Reading a nanobody interface, side chain by side chain

The starting design is a 114-residue nanobody modelled against a carboxymuconolactone decarboxylase-like domain-containing protein from Pseudomonadota. Every structure and outcome here is computed, and none rests on a binding measurement.

Target: MSDNSYWDAGYAHMVRMMGPEFAKAMEVNAGSGGFAADVGKMAVEFAFGAVWSRPGLELKHRSAVVIGALIASRQPDELRNHLRFGLNNGLSVEEIQEIIIQTLPYVGFPAVSSALGVAIEVLRERGLDGGMRSAEESGLL

Starting design: QVQLVESGGGLVQVGGSLRLSCVVSGSVSRILVIGWYRQAPGKRREMVADIIITGYTNYAGSVKGRFTISRDNAKKTSYLQMNNVKPEDTGVYYCRLQSDGDYWGQGTQVTVSS

This is the structural model for those sequences.
């Protein structure tokens, strides 16, 4: 479908969650005709325009689900992005901590330890880390 | 040049209501995301509410059910209706526009008196 409605909804969500510079870079890539540019277009239209735009779940809860999935699949680069998006969607530091802890019985300590490292980096860039250090930064791993 | 002008702030009693307005002027083709943030003394600026171009709204948990955000695209204006205000709502309220850039207003003071 070439209708702009999915694109407009998805692009606005990306601007909101990721900022206008990131969203513009995605727009340029999606329209470039380059290698797999349609993947970017599908991300805007399907992921954000169709899925994230659904009314039945608040955005911060959607972020919690995505964060949990990325912890389980061991995807640290996307986890970093979605922790940033989760803060922008209204997750508190305490809520992020509880989301990570909640995954522990299902994904195990190594995945949680990796996720904690990523989370501390994101919180630090926002000035929310309170001087905390990961186990890796403290020399424990 | 894009400018955001907030108005409607002031003193309001606990349990009362106040309506904030944010008028967008300048060369903005579309208002993709417009919203309100607040900063209380000694605290970080926090999101209160925003609304995207499709009408989808998002609220901080602390204001949900009490505040309502809306937009008038013809007037390039966002409104924040604040009902049943609490002392915790005291702070400077900033309008934020995200479109082809990220823009902030100068802020309007809201003070909730007991």

Numbering is sequential along each chain, with no antibody scheme. The binder's CDR1 and CDR2 loops lie along a target helix running through Asp8 to Arg16, with salt bridges from binder Arg30 to target Asp8 and binder Asp50 to target Arg16. CDR2 also reaches target Ser53 and Leu59, CDR3 sits by target Val15 and Pro20, and framework Lys64 pairs with target Glu58. Each round makes replacements in the binder and compares the result with the reference, the best design so far.

Round 1. Is aspartate in place of Thr54, in CDR2, a help, a hindrance or neither? A predicted help. Like threonine, aspartate rests against target Ala9, but it adds a hydrogen bond to target His13, which probably explains the gain. Binder Ile52 also picks up target Arg16, while binder Asn58 loses target Leu59. This variant becomes the reference.

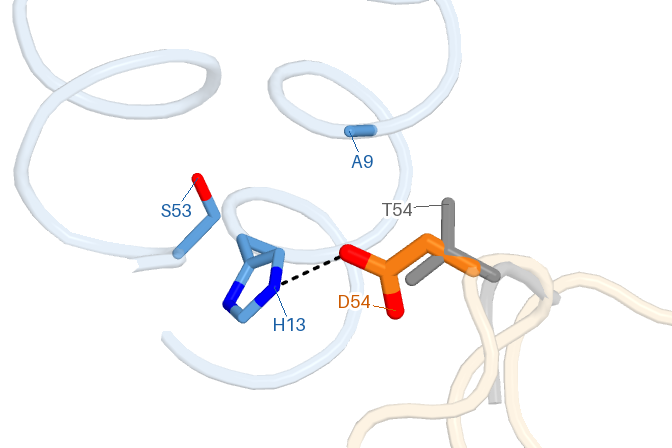
Aspartate in place of Thr54 beside target Ala9, His13 and Ser53, with the old side chain gray, the new one orange and target residues blue. Throughout, dashed lines are the polar contacts of just the one model drawn; the discussion ignores those that don't recur across predictions.

Round 2. Could glutamine in place of Tyr56 (CDR2), with leucine in place of Gly101 (CDR3), strengthen binding? No, predicted binding stays level. Tyrosine's packing against target His13, Ser53 and Leu59 gives way to a hydrogen bond with the Ser53 backbone, perhaps an even trade. Position 101 only grazes target Pro20 either way. The reference stands.

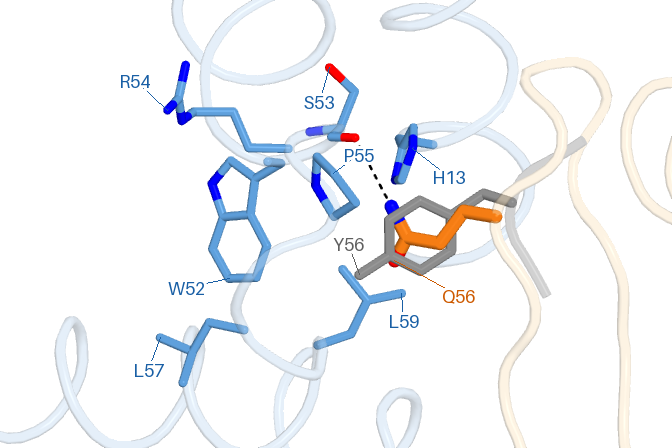
Glutamine in place of Tyr56, with target His13, Ser53, Pro55 and Leu59.

Round 3. With tyrosine in place of Asn58, in CDR2, would the complex be more or less stable? Far less stable, by prediction. Asparagine lies against target Arg16. Tyrosine gives that up to touch target Leu59 and hydrogen-bond to the backbone of target Asn89, suggesting that the ring is too large to settle beside the arginine. Asn58 stays.

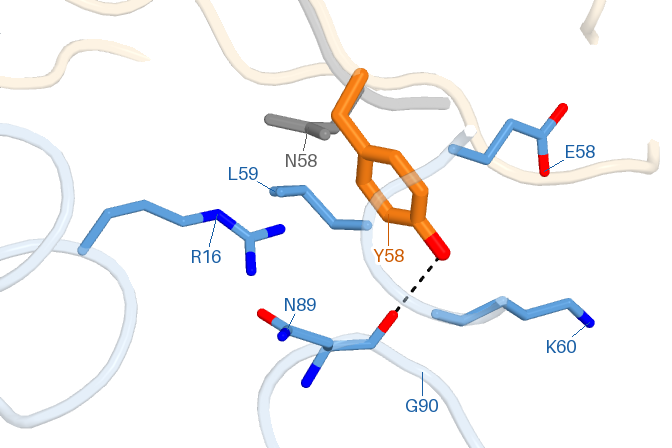
Tyrosine in place of Asn58, with target Arg16, Leu59 and Asn89.

Round 4. What happens to binding with alanine in place of Val33, in CDR1? It is expected to fall sharply. Valine presses against target Arg16, and the alanine variant cannot be placed reliably on the target. The branched side chain probably supplies packing that a lone methyl group cannot, and it is kept.

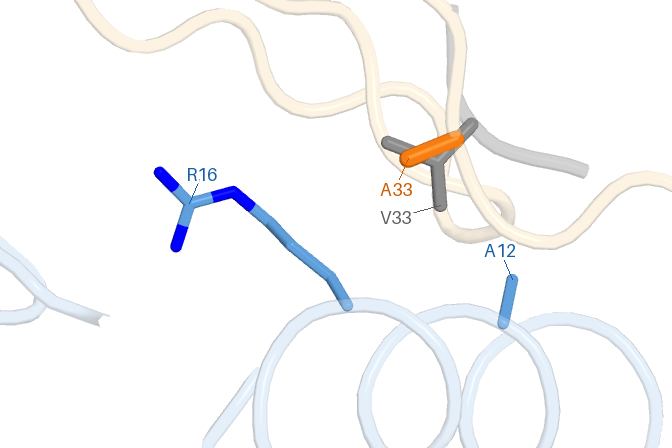
Alanine in place of Val33, laid onto the earlier design's pose, with target Ala12 and Arg16.

Round 5. Is aspartate in place of Arg30 (CDR1), with glutamate in place of Asp102 (CDR3), a downgrade? Yes, a large predicted downgrade, with no dependable binding position. Arg30 pairs with target Asp8, whereas Asp102 only brushes target Pro20. Facing Asp8 with another negative charge is the likelier cause, though this round cannot separate the replacements. Both are dropped.

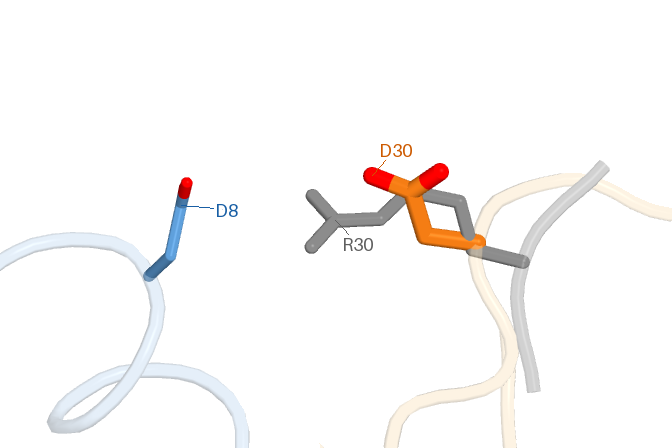
Aspartate in place of Arg30, with target Asp8.

Round 6. Leucine in place of Asn58: gain, loss or wash? A predicted loss. Leucine keeps the contact with target Arg16 and adds target Leu59, while binder Ile53 meets target Ala12. The extra contacts do not explain the decline, but together with round 3 it suggests that this site disfavors bulky, largely nonpolar groups. The reference is unchanged.

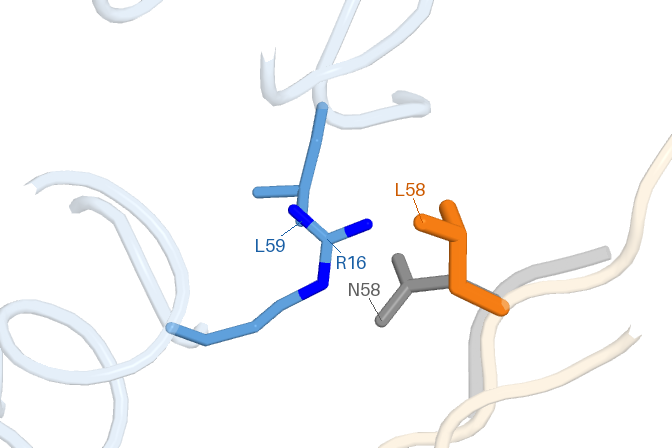
Leucine in place of Asn58, with target Arg16 and Leu59.

Round 7. Does glycine in place of Arg30 help, hinder or do neither? It is predicted to hinder badly. Glycine cannot form the salt bridge to target Asp8, and the variant's placement becomes uncertain. Losing arginine is thus enough without any added repulsion, which points to the salt bridge as an anchor, although glycine may also loosen the loop. Arg30 stays.

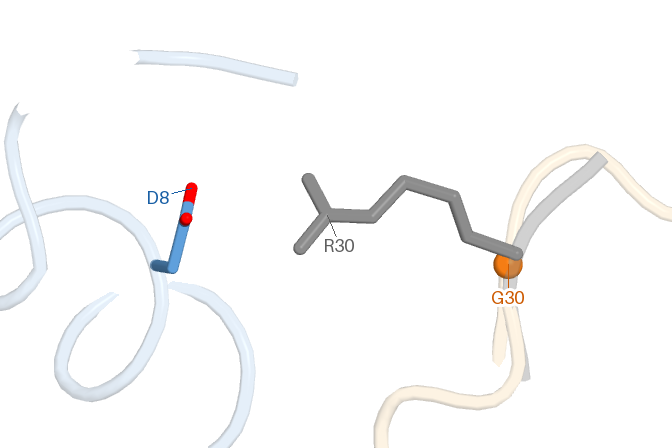
Glycine in place of Arg30, with target Asp8.

Round 8. Could methionine in place of Leu32 (CDR1), with tyrosine in place of Asn58, boost binding? No, predicted binding drops steeply. In the reference these positions meet target Tyr11 and Arg16, respectively; the variant has no trustworthy arrangement. Tyr58 was already very costly alone, so methionine's own effect is unknown. Neither is kept.

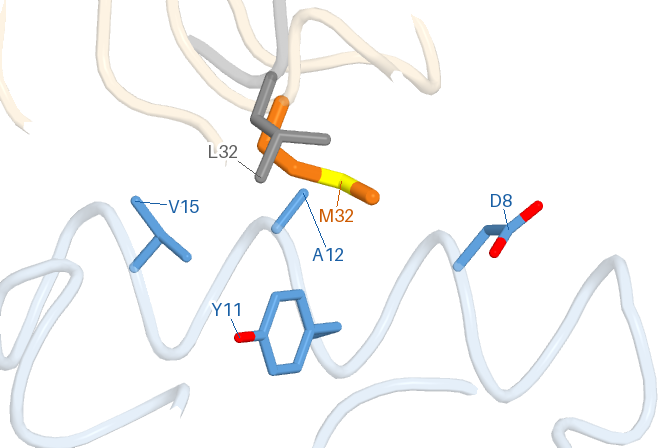
Methionine in place of Leu32, with target Asp8, Tyr11, Ala12 and Val15.

Round 9. Would alanine in place of Asp54 make the complex more or less stable? Less stable, as modelled. Alanine still touches target Ala9 but cannot hydrogen-bond to target His13. Binder Val33, Ile52 and Ile53 gain contacts along the helix, yet Ile52 loses target Arg16 and binder Tyr56 loses target His13 and Leu59. Both threonine and alanine trail aspartate, supporting a role for its hydrogen bond, and Asp54 remains.

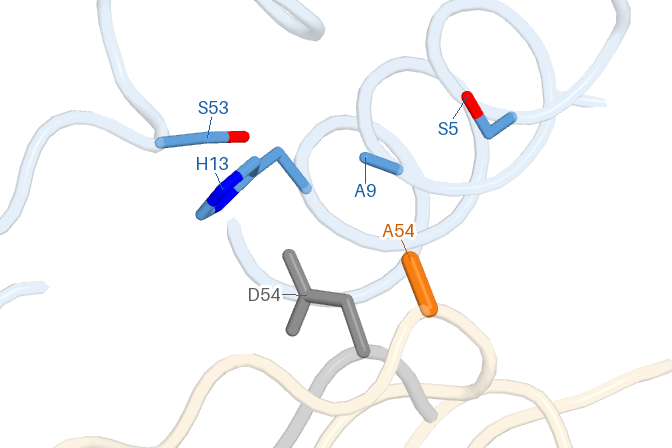
Alanine in place of Asp54, with target Ala9, His13 and Ser53.

Round 10. How does binding respond to alanine in place of Leu32? It is predicted to go down greatly. Leucine reaches target Tyr11, while alanine meets target Ala12 and Val15 instead. Binder Ile53 gains target Ala12, but binder Gln98 loses its hydrogen bond to the target's Val15 backbone. A larger hydrophobic side chain seems necessary to reach the tyrosine, so Leu32 is retained.

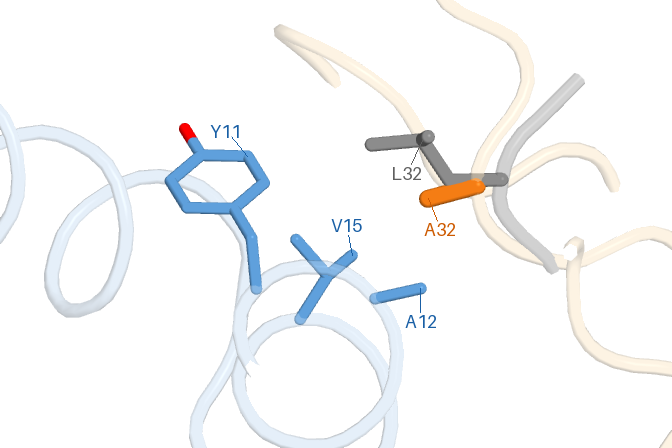
Alanine in place of Leu32, with target Tyr11, Ala12 and Val15.

Round 11. Should aspartate in place of Gly101 count as a downgrade? No, it is essentially a lateral move in predicted binding. Both residues merely skim target Pro20. Leucine also made no evident difference in round 2, so this position probably lies too far toward the edge for its chemistry to matter. The reference keeps glycine.

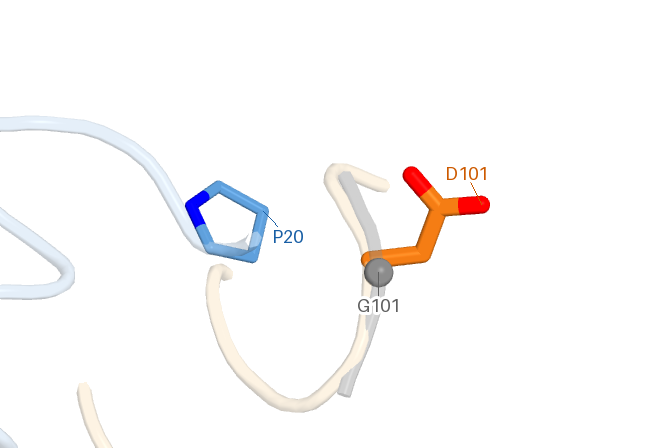
Aspartate in place of Gly101, with target Pro20.

Round 12. Valine in place of Ile34 (CDR1), with glutamate in place of Gln98 (CDR3): gain, loss or wash? A large predicted loss, with no reliable fit to the target. Ile34 has no lasting target contact, while Gln98 hydrogen-bonds to the target's Val15 backbone. Glutamate cannot donate that bond, and valine might disturb the binder's own packing, but the blame cannot be assigned. Both are discarded.

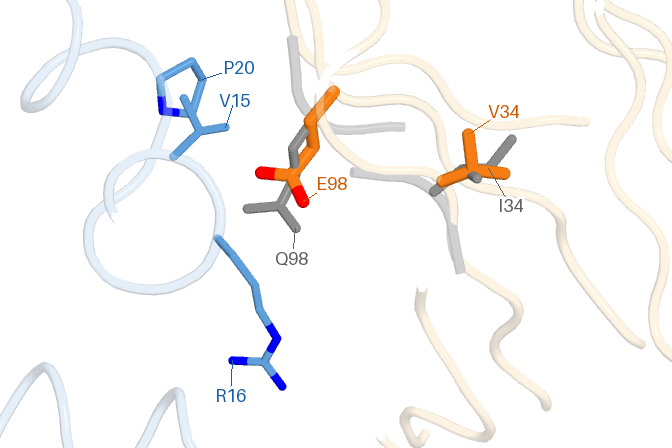
Glutamate in place of Gln98 and valine in place of Ile34, with target Val15, Arg16 and Pro20.

Round 13. What is the verdict on isoleucine in place of Tyr56, with serine in place of Asn58? A help, according to the prediction. Isoleucine keeps tyrosine's contacts with target His13, Ser53 and Leu59 and adds target Pro55. Serine hydrogen-bonds to target Arg16, where asparagine simply lay against it. Either could contribute, and the pair gains despite binder Gln98 losing its backbone hydrogen bond. This becomes the reference.

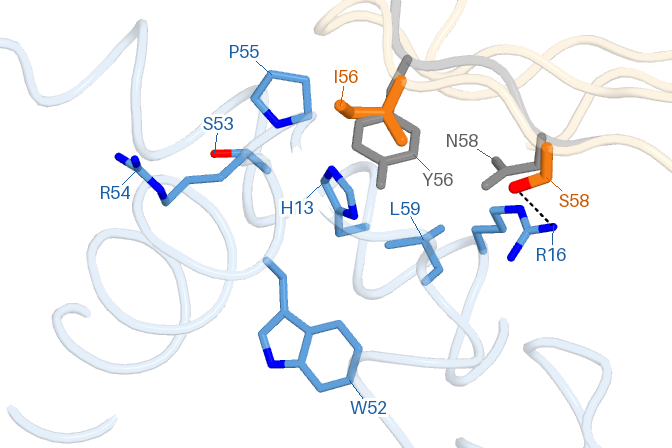
Isoleucine in place of Tyr56 and serine in place of Asn58, with target His13, Arg16, Ser53, Pro55 and Leu59.

Round 14. Could threonine in place of Ile56 improve binding? No, it is expected to stay level. The smaller side chain holds target His13 and Leu59 but lets go of target Ser53 and Pro55, while binder Gln98 regains its bond to the target's Val15 backbone. Position 56 appears tolerant, and isoleucine stays.

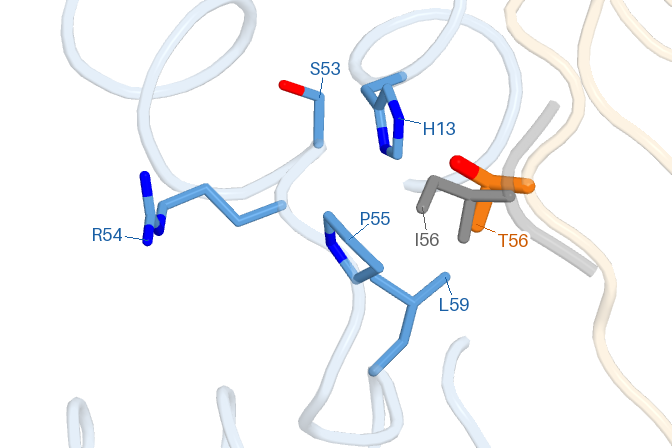
Threonine in place of Ile56, with target His13, Ser53, Pro55 and Leu59.

Round 15. Would the complex be more or less stable with methionine in place of Gln98? About equally stable, in the model. Glutamine has only glancing contact with target Val15 and Arg16 in this reference, whereas methionine nestles against both. Binder Asp54 loses touch with target Ala9, possibly offsetting that packing. The reference holds.

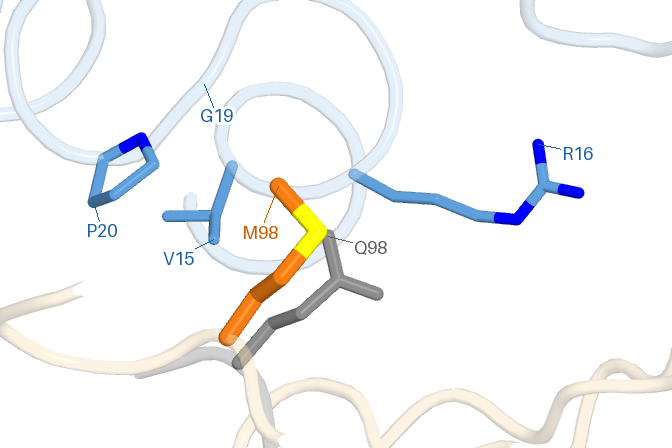
Methionine in place of Gln98, with target Val15, Arg16 and Pro20.

Round 16. What becomes of binding with tyrosine in place of Asp50 (CDR2) and phenylalanine in place of Ser99 (CDR3)? It is predicted to plunge. The salt bridge from Asp50 to target Arg16 disappears, and the binder sits differently. Tyr50 lies against target Val15 and Pro20 and hydrogen-bonds to the Val15 backbone. Phe99 meets target Trp7, Asp8 and Tyr11, whereas serine only grazed Val15 and Pro20. The lost charge pair, the added bulk or both may be responsible. Neither replacement is kept.

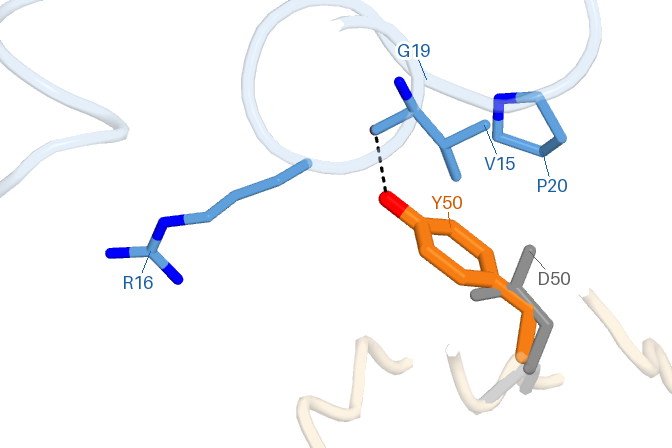
Tyrosine in place of Asp50, with the old binder laid onto the new pose, beside target Val15, Arg16 and Pro20.

Round 17. Is methionine in place of Gln98, with threonine in place of Asp102, a downgrade? No, a predicted upgrade. Methionine again fits against target Val15 and Arg16, and threonine lightly touches target Pro20, where aspartate had no stable contact. Since methionine alone was neutral, threonine appears to tip the balance, by itself or in combination, though so faint a contact hardly explains why. Both enter the reference.

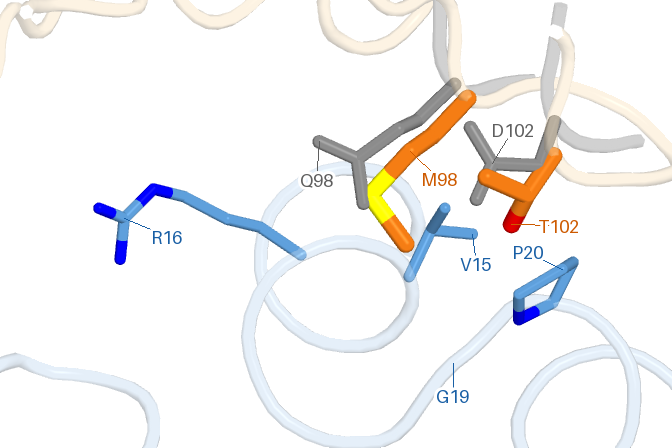
Methionine in place of Gln98 and threonine in place of Asp102, with target Val15, Arg16 and Pro20.

Round 18. Valine in place of Ile53, with proline in place of Ser58, both in CDR2: gain, loss or wash? A heavy predicted loss. Position 53 stays marginal, brushing target Asp8 and Ala9 as well as Ala12. Proline contacts target Arg16 and Leu59 but lacks serine's hydrogen bond, and binder Arg96 comes near the like-charged Arg16. The lost bond and the repulsion are plausible causes, though neither replacement is isolated. The reference stands.

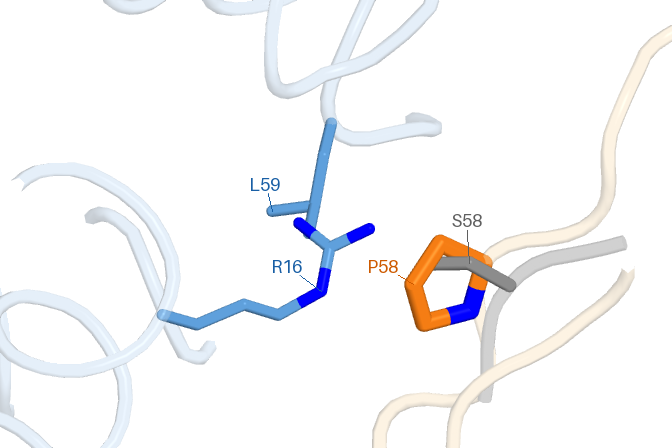
Proline in place of Ser58, with target Arg16 and Leu59.

The best design overall comes from round 17 and carries Asp54, Ile56, Ser58, Met98 and Thr102. Its interface is confidently modelled, and its predicted binding is far better than that of the start.

Final design: QVQLVESGGGLVQVGGSLRLSCVVSGSVSRILVIGWYRQAPGKRREMVADIIIDGITSYAGSVKGRFTISRDNAKKTSYLQMNNVKPEDTGVYYCRLMSDGTYWGQGTQVTVSS

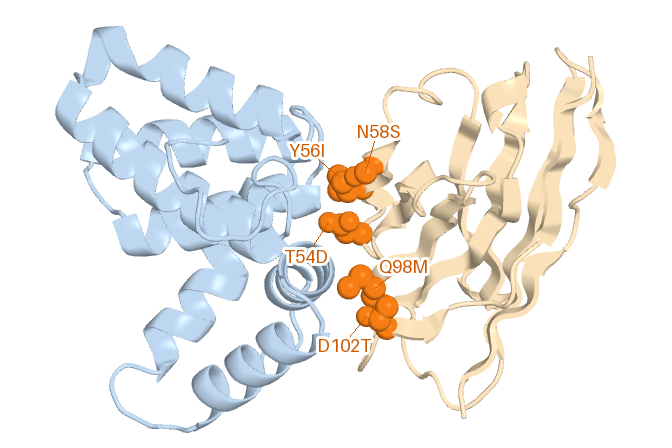
The whole final complex, with the target pale blue, the binder pale orange and side chains that differ from the start as orange spheres.

The predictions favor a binder that grips the target's Asp8-to-Arg16 helix with matched charges and hydrophobic packing. Binder Arg30 pairs with target Asp8, Leu32 covers target Tyr11, Ala12 and Val15, and Asp54 hydrogen-bonds to target His13. Target Arg16 is the hub, met by the charge of binder Asp50, the hydroxyl of Ser58 and the nonpolar side chains of Val33, Ile52 and Met98. Binder Lys64 still pairs with target Glu58, although its worth is untested. Positions 56 and 101 allow some variety, and threonine is favored at 102 alongside Met98.

The predictions argue against removing Arg30, shrinking Leu32, Val33 or Asp54 to alanine, and putting tyrosine or leucine at 58. Proline at 58, glutamate at 98 and aromatic rings at 50 and 99 also warrant caution, though each appears only in a paired replacement.